Mutational analysis of an antibody Fv against a thermonuclease family protein

The target is a thermonuclease family protein from a Bacteroidales bacterium: MLIIGIVLLLFQSPEYTGTIIHVTDGDTFVLQCEQGSIKIRMDGIDAPEKDQPFGSESTNFMKQYLYKKSTVKTNGVDRYGRTIGTLYVDGININLLSVQKGYSWHFKKYSSDPELSSAEVQAKKEKKGLWEDPDAIAPWEWRKLNSK

The starting Fv, with heavy and light chains each numbered sequentially, is: VH: EVQLQESGPSLVKPSQTLSLTCSVTGDSLTGPALSWIRKFPGNKLEYMGYIYRNVPPYYHPSLKSRISITRDTSKNQYYLQLNSVTTEDTATYYCARISLRYWGQGTSVTVSS VL: DIVLTQSPATLSVTPGDSVSLSCRASQSVGKLLHWYQQKSHESPRLLIKYASTLLSGIPSRFSGSGSGTDFTLSINSVETEDFGMYFCQQVKSNNRTFGGGTKLEIK

Folding the sequences together gives this model.
Amino acid sequence: MLIIGIVLLLFQSPEYTGTIIHVTDGDTFVLQCEQGSIKIRMDGIDAPEKDQPFGSESTNFMKQYLYKKSTVKTNGVDRYGRTIGTLYVDGININLLSVQKGYSWHFKKYSSDPELSSAEVQAKKEKKGLWEDPDAIAPWEWRKLNSK
Amino acid sequence: EVQLQESGPSLVKPSQTLSLTCSVTGDSLTGPALSWIRKFPGNKLEYMGYIYRNVPPYYHPSLKSRISITRDTSKNQYYLQLNSVTTEDTATYYCARISLRYWGQGTSVTVSS
Amino acid sequence: DIVLTQSPATLSVTPGDSVSLSCRASQSVGKLLHWYQQKSHESPRLLIKYASTLLSGIPSRFSGSGSGTDFTLSINSVETEDFGMYFCQQVKSNNRTFGGGTKLEIK
Repeated sequence: MLIIGIVLLLFQSPEYTGTIIHVTDGDTFVLQCEQGSIKIRMDGIDAPEKDQPFGSESTNFMKQYLYKKSTVKTNGVDRYGRTIGTLYVDGININLLSVQKGYSWHFKKYSSDPELSSAEVQAKKEKKGLWEDPDAIAPWEWRKLNSK
Repeated sequence: EVQLQESGPSLVKPSQTLSLTCSVTGDSLTGPALSWIRKFPGNKLEYMGYIYRNVPPYYHPSLKSRISITRDTSKNQYYLQLNSVTTEDTATYYCARISLRYWGQGTSVTVSS
Repeated sequence: DIVLTQSPATLSVTPGDSVSLSCRASQSVGKLLHWYQQKSHESPRLLIKYASTLLSGIPSRFSGSGSGTDFTLSINSVETEDFGMYFCQQVKSNNRTFGGGTKLEIK
């Protein structure tokens, strides 16, 4: 009983510290750390697809963090085997910054994070990034429109 | 109200560089992407490319070797250069913004010796 | 490149007629297709985005349908201000190819 309680308190969600060596798109990158190369899907956000409008711009926003020392706070693995996590660079939450600057959407299907929701509302109100286009389409809707 | 105005020469000789300016008013200097589109004689439209802030421009592959799209944020102006023009580049040139909702009036360019 | 073929090239109608304009894509674009109107001496105007979504301020007599490779712009009871050119545009790829256009003219 007590030993199990102590073991549970000593284990926290894994954090990986490393260097971003590849940016796949606006919400997916590869972290090189002591454990090897880990493919990270950014938690709670959805960036425009590579071929979707604003996709290149979202990808280029993430490319500014190439080769930077980074920390990822993990939150599980998705059904495709990707590590889900939150990216920190110089103490700044990049998942949140991406939404604040209008480079990603809050992915409400998989996240109820009120900070991401508030950031999206504010970015939309201020017409940041992708919100400069009144015809902006969410990546999950674009994927639906493209599959028909 | 967003307004776009194309300007530049109406006549360019073959093998020269076509240079056009798009002036934008009523919108943010750092505003949404700006596209260049042209309409040929016979009413065919061609999407040429776009620029968004400091992101590298997108160019249509058929033009990639001879097109340049740039901007000057201090003047809220965008520029199109098309190198080595031929008579086939004779067209009306448009700049457009916000998912092609806002278009300039267009400027007619003839390439002729 | 995705090629868009519009038909007919010219459509002559009397005001009050209902018409359909066709756009066919050389490969599937899903619903990633827009429709534009261009009247004489004017710039193009976006009418319909993503195959079927009518833009604010466009008359309800305009509608769009289709997906994949076959798309239709319909005008129910054509009005005199509707005469002009109509273009489809694919937005699946960054090439953003336009169709060759359909001219809608008075009979």

All structures and binding effects described here are computed, not measured.

The first mutant, heavy Tyr52→Arg in CDR-H2, is predicted to bind better than the starting Fv. The tyrosine lies against target Phe54, Glu57 and Glu132, hydrogen bonding to the last. Arginine gives up Glu57, but forms a salt bridge with Glu132 and a hydrogen bond to the target Gly129 backbone. Heavy Ala33 and Arg53 also gain contacts with Glu132, suggesting a closer fit around this acidic residue. This mutant becomes the parent.

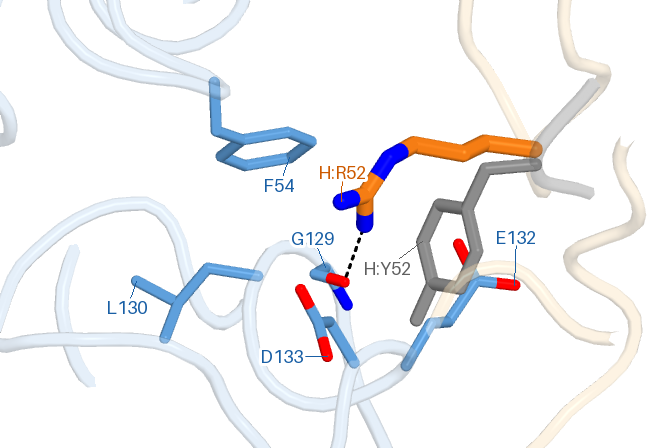
Heavy Tyr52→Arg near target Phe54, Gly129 and Glu132, with the old side chain overlaid in gray, the new one in orange and target residues in blue. Throughout, dashed lines are the polar contacts of just the one model drawn; the text goes by what most predictions agree on, which may be fewer bonds.

With light Lys31→Leu + Lys92→Tyr, in CDR-L1 and CDR-L3, computed binding goes down sharply. In the parent, Lys31 rests against target Leu145 and shares a backbone hydrogen bond with it, while Lys92 grazes target Asp51, Trp142 and Asn146. The mutant cannot be placed reliably on the target, so the cause remains unresolved.

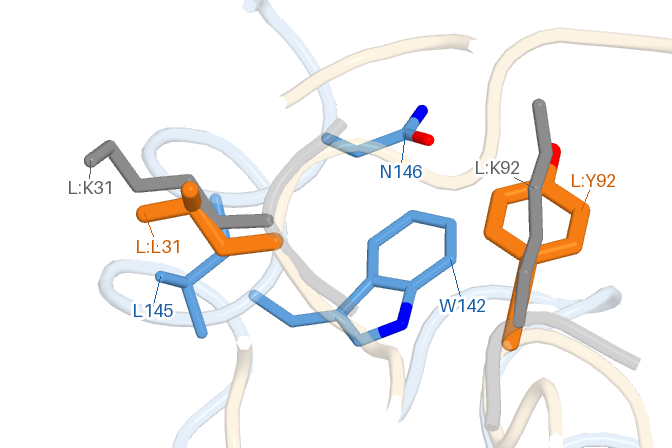
Light Lys31→Leu + Lys92→Tyr with target Trp142, Leu145 and Asn146.

Heavy Tyr50→Gly + Val55→Ile, both in CDR-H2, is predicted to bind far worse and yields no dependable model of the complex. Glycine cannot supply the tyrosine's hydrogen bond to target Glu57, and isoleucine adds bulk where valine already meets that glutamate. Either could be responsible.

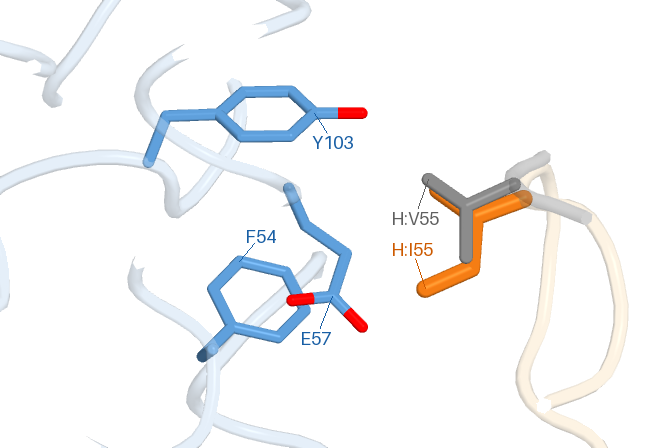
Heavy Val55→Ile with target Phe54, Glu57 and Tyr103.

Light Ser93→Lys + Asn94→Arg in CDR-L3 improves the modelled interface. Ser93 has no persistent partner, and Asn94 only brushes target Pro53. Their replacements reach farther: Lys93 forms a salt bridge with target Asp51, while Arg94 pairs with target Glu57 and hydrogen bonds to Ser56. Heavy Arg53 also gains a hydrogen bond to the target Lys127 backbone. Long, basic side chains appear to suit this acidic patch, although their contributions cannot be separated. Both are carried forward.

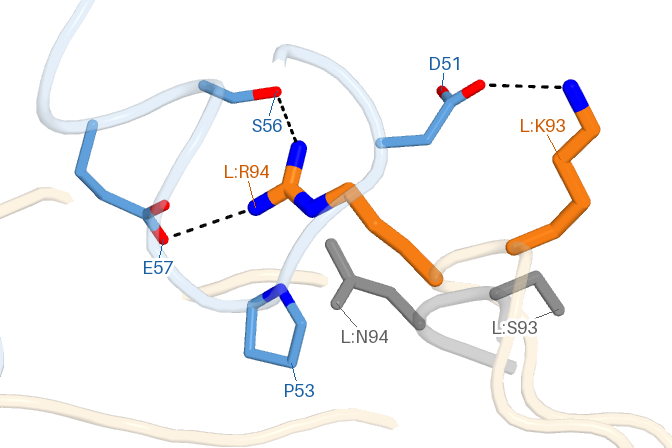
Light Ser93→Lys + Asn94→Arg with target Asp51, Pro53, Ser56 and Glu57.

In CDR-H3, heavy Ser99→Arg + Arg101→Asp lowers computed binding. Arg99 leans on target Asp135, where serine only skims Asp133 and Asp135, but Asp101 loses the salt bridge to Asp135. New contacts from heavy Val55 to target Phe54 and heavy Arg71 to target Glu132 evidently do not compensate, and the parent is kept.

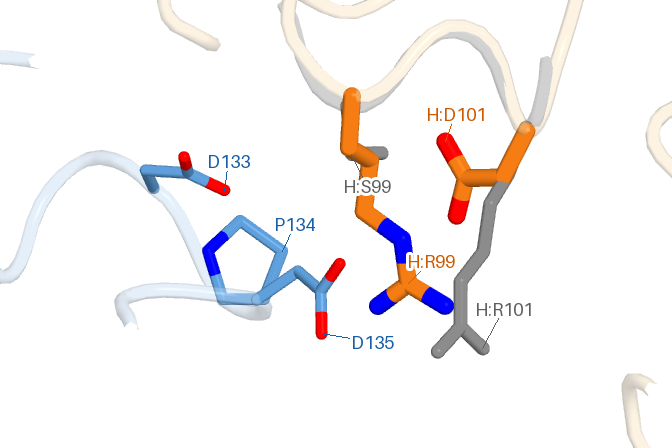
Heavy Ser99→Arg + Arg101→Asp with target Asp133, Pro134 and Asp135.

Heavy Pro32→Tyr in CDR-H1 leaves predicted binding essentially unchanged. Like proline, the larger aromatic ring makes only glancing contact with target Glu132, and it is not retained.

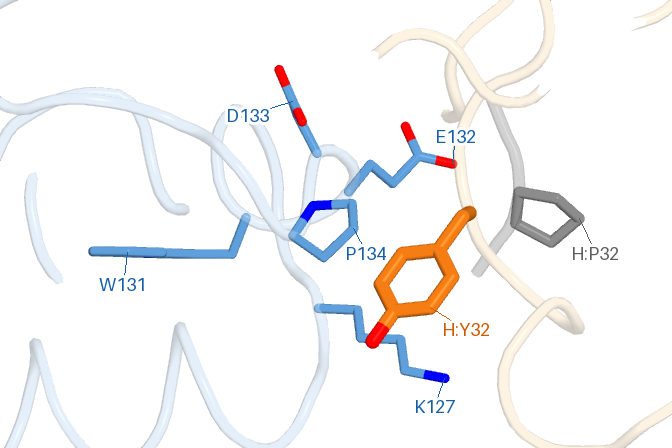
Heavy Pro32→Tyr with target Lys127, Glu132 and Pro134.

For heavy Arg52→Phe + Asn54→Gly in CDR-H2, computed binding goes up. Phenylalanine stays against target Phe54 and Glu132, but forfeits the arginine's salt bridge and its hydrogen bonds to the target backbone at Gly129 and Leu130. Heavy framework Arg71 now pairs with Glu132, while light Arg94 loses its bridge to target Glu57. Asn54 scarcely reaches target Tyr103, and Gly54 has no lasting contact. Aromatic packing or the backbone freedom of glycine may explain the gain, and the pair enters the parent together.

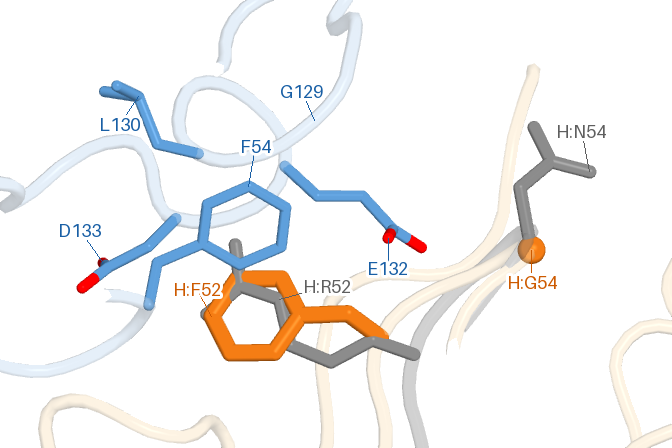
Heavy Arg52→Phe + Asn54→Gly with target Phe54, Gly129, Leu130 and Glu132.

Light Val29→Ile in CDR-L1 is predicted to bind about as well as the parent. Both side chains remain at the fringe of target Leu145 and Asn146. A new hydrogen bond from light Lys92 to Asn146 brings no clear benefit, and valine stays.

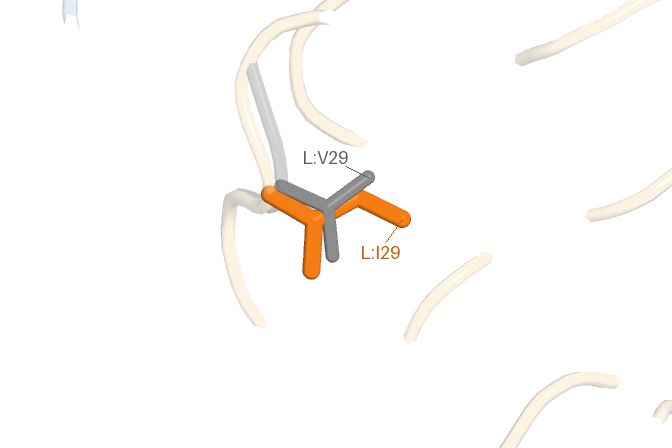
Light Val29→Ile, with no target residue near enough to be drawn.

With heavy Gly31→Asn in CDR-H1 + light Arg96→Ile in CDR-L3, the modelled interface deteriorates markedly. Heavy position 31 hardly meets target Glu132 before or after, and light position 96 loses only a faint contact with target Pro53. These direct contacts do not explain so large an effect. The salt bridge from heavy Arg71 to Glu132 also disappears, which may indicate an indirect disturbance of the loops.

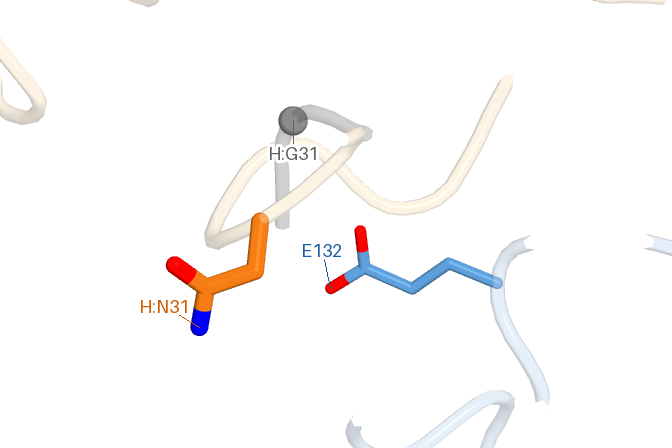
Heavy Gly31→Asn beside target Glu132, with the old binder overlaid on the new pose.

Heavy Ser99→Arg alone is predicted to bind much worse. In the current parent, this CDR-H3 serine sits against target Asp135 and hydrogen bonds to it. Arginine bonds to the Asp135 backbone and forms a salt bridge with target Asp133, but the Fv shifts. Despite some new contacts, heavy Ala33 and Phe52 lose their packing against target Glu132, and heavy Tyr50 its hydrogen bond to target Glu57. Accommodating the long side chain seems to cost more than its charge returns.

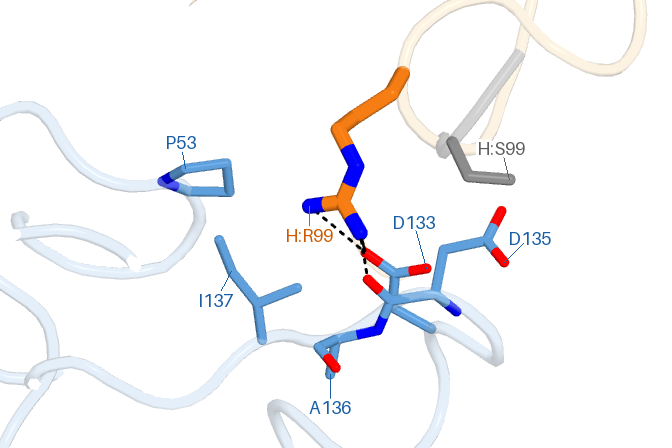
Heavy Ser99→Arg with target Pro53, Asp133, Asp135 and Ile137.

Light Tyr50→Leu + Lys93→Tyr, in CDR-L2 and CDR-L3, sends computed binding steeply down. Leucine still meets target Ile137 and Leu145, though with a smaller surface, and Tyr93 touches target Asp51 without the lysine's salt bridge. The lost charge pair, poorer hydrophobic packing or both may outweigh the bonds gained from light Lys92 to target Asn146 and light Arg94 to target Glu57.

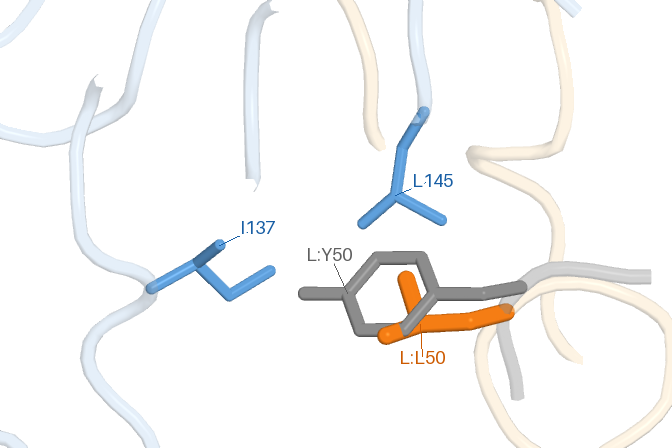
Light Tyr50→Leu with target Ile137 and Leu145.

When heavy Arg101→Asp is made alone in CDR-H3, the modelled interface improves. The aspartate has no stable target contact, and both the Arg101 salt bridge and the heavy Ser99 contacts with target Asp135 are lost. However, light framework Lys49 takes up the bridge to Asp135, and heavy Phe52 gains contact with target Asp133. Removing one of two basic residues near Asp135 may let the other pair more favorably. The mutation is retained, and the two single mutants point to Arg99 as the liability in the earlier combination, although the parents differ.

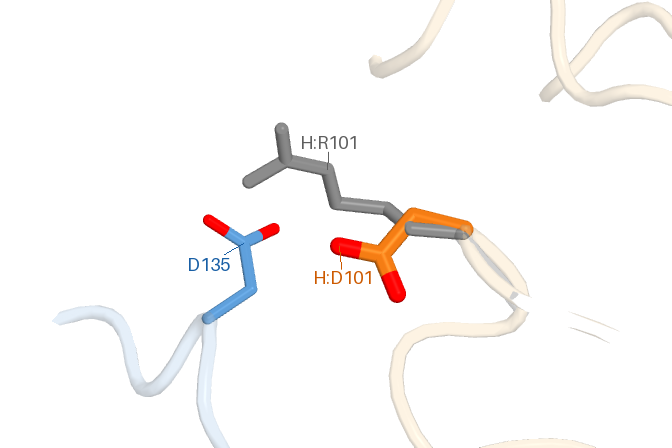
Heavy Arg101→Asp with target Asp135.

Heavy Phe52→Tyr restores the original CDR-H2 residue, and computed binding holds level. The ring keeps target Phe54 and Glu132 but loses Asp133, while light Arg94 regains its hydrogen bond to target Ser56. Phenylalanine stays. Since tyrosine trails arginine in the starting background, the preference here may depend on other changes such as heavy Gly54, which is not tested alone.

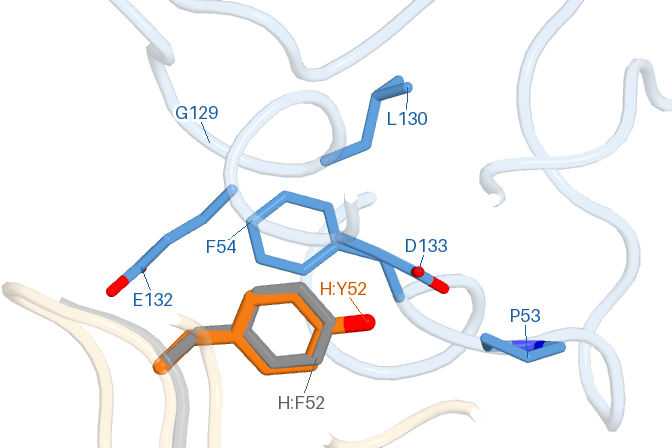
Heavy Phe52→Tyr with target Phe54, Glu132 and Asp133.

Heavy Ala33→Val + Phe52→Ile, in CDR-H1 and CDR-H2, is predicted to bind far worse, and no credible bound arrangement emerges. In the parent, Ala33 lies close enough to target Glu132 for their backbones to hydrogen bond, and Phe52 covers target Phe54, Glu132 and Asp133. Valine may crowd that close approach, or isoleucine may replace the flat ring poorly.

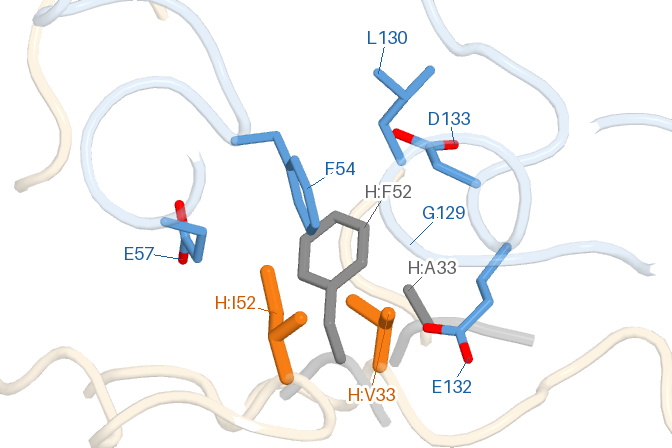
Heavy Ala33→Val + Phe52→Ile with target Phe54, Glu57, Glu132 and Asp133.

Heavy Arg53→Asn in CDR-H2 makes little difference to computed binding. The hydrogen bond to the target Lys127 backbone is lost, but the bond from the residue's own backbone to target Glu132 survives, and light Tyr50 gains one to target Asp135. The arginine side chain thus appears replaceable, though the parent keeps it.

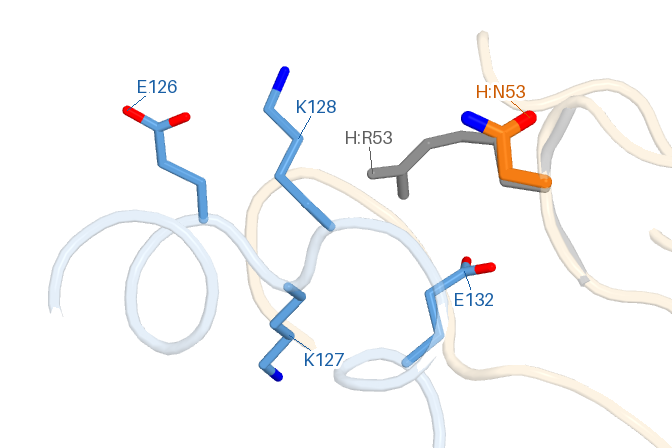
Heavy Arg53→Asn with target Glu126, Lys127, Lys128 and Glu132.

With heavy Pro32→Glu in CDR-H1, the modelled interface deteriorates. Whereas proline only brushes target Glu132, glutamate forms a salt bridge with target Lys127 and rests on Pro134, and heavy Phe52 gains contact with target Gly129. The added contacts do not explain the decline, which might reflect lost loop rigidity or repulsion from nearby target carboxylates.

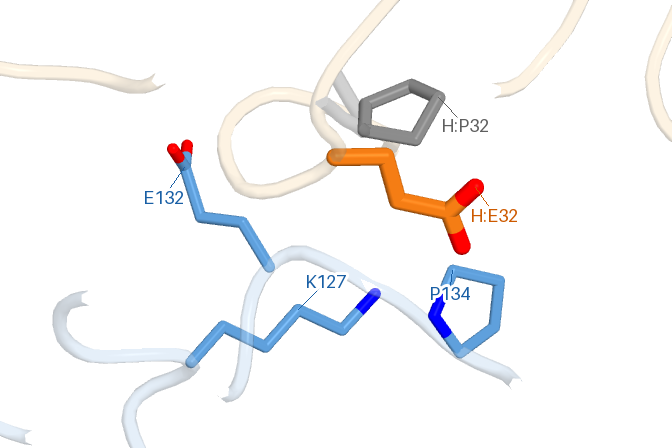
Heavy Pro32→Glu with target Lys127, Glu132 and Pro134.

The best design overall combines heavy Tyr52→Phe + Asn54→Gly + Arg101→Asp with light Ser93→Lys + Asn94→Arg. Its interface is modelled with confidence, and it is predicted to bind far better than the starting Fv. Its sequence is: VH: EVQLQESGPSLVKPSQTLSLTCSVTGDSLTGPALSWIRKFPGNKLEYMGYIFRGVPPYYHPSLKSRISITRDTSKNQYYLQLNSVTTEDTATYYCARISLDYWGQGTSVTVSS VL: DIVLTQSPATLSVTPGDSVSLSCRASQSVGKLLHWYQQKSHESPRLLIKYASTLLSGIPSRFSGSGSGTDFTLSINSVETEDFGMYFCQQVKKRNRTFGGGTKLEIK

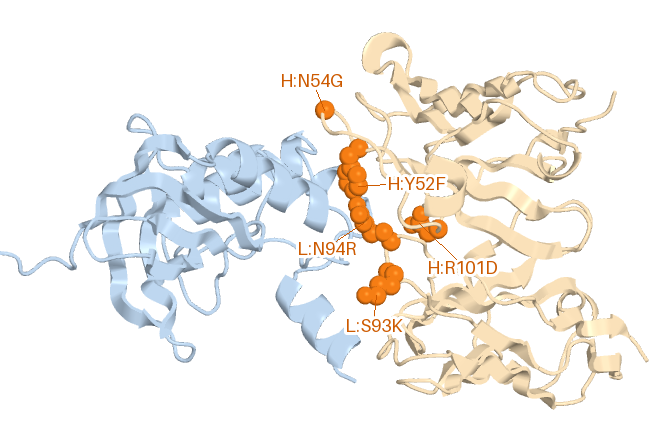
The final complex, with the target in pale blue, the Fv in pale orange and side chains that differ from the start as orange spheres.

The predictions favor a binder that fits closely around target Glu132 and Phe54, with a small residue at heavy 33, backbone hydrogen bonds from heavy 33 and 53, and Phe or Tyr at heavy 52 alongside Gly54. Heavy Tyr50 and Val55 hold target Glu57, while light Lys31, Leu32 and Tyr50 cover the hydrophobic surface of target Ile137, Trp142 and Leu145. Three target carboxylates take basic partners: Glu132 pairs with heavy Arg71, Asp51 with light Lys93, and Asp135 with light Lys49, where Asp is preferred to a second basic residue at heavy 101. Light Arg94 accompanies Lys93, but its contacts are intermittent.

The predictions disfavor arginine at heavy 99 and glutamate at heavy 32, even though each can add a salt bridge. On the less specific evidence of double mutants, they also discourage removing the rings at heavy 50, heavy 52 and light 50, enlarging heavy Gly31 or Ala33, and replacing the basic residues at light 31, 92, 93 and 96 with hydrophobic or aromatic ones. Complementary charge appears to help only where it preserves the surrounding fit.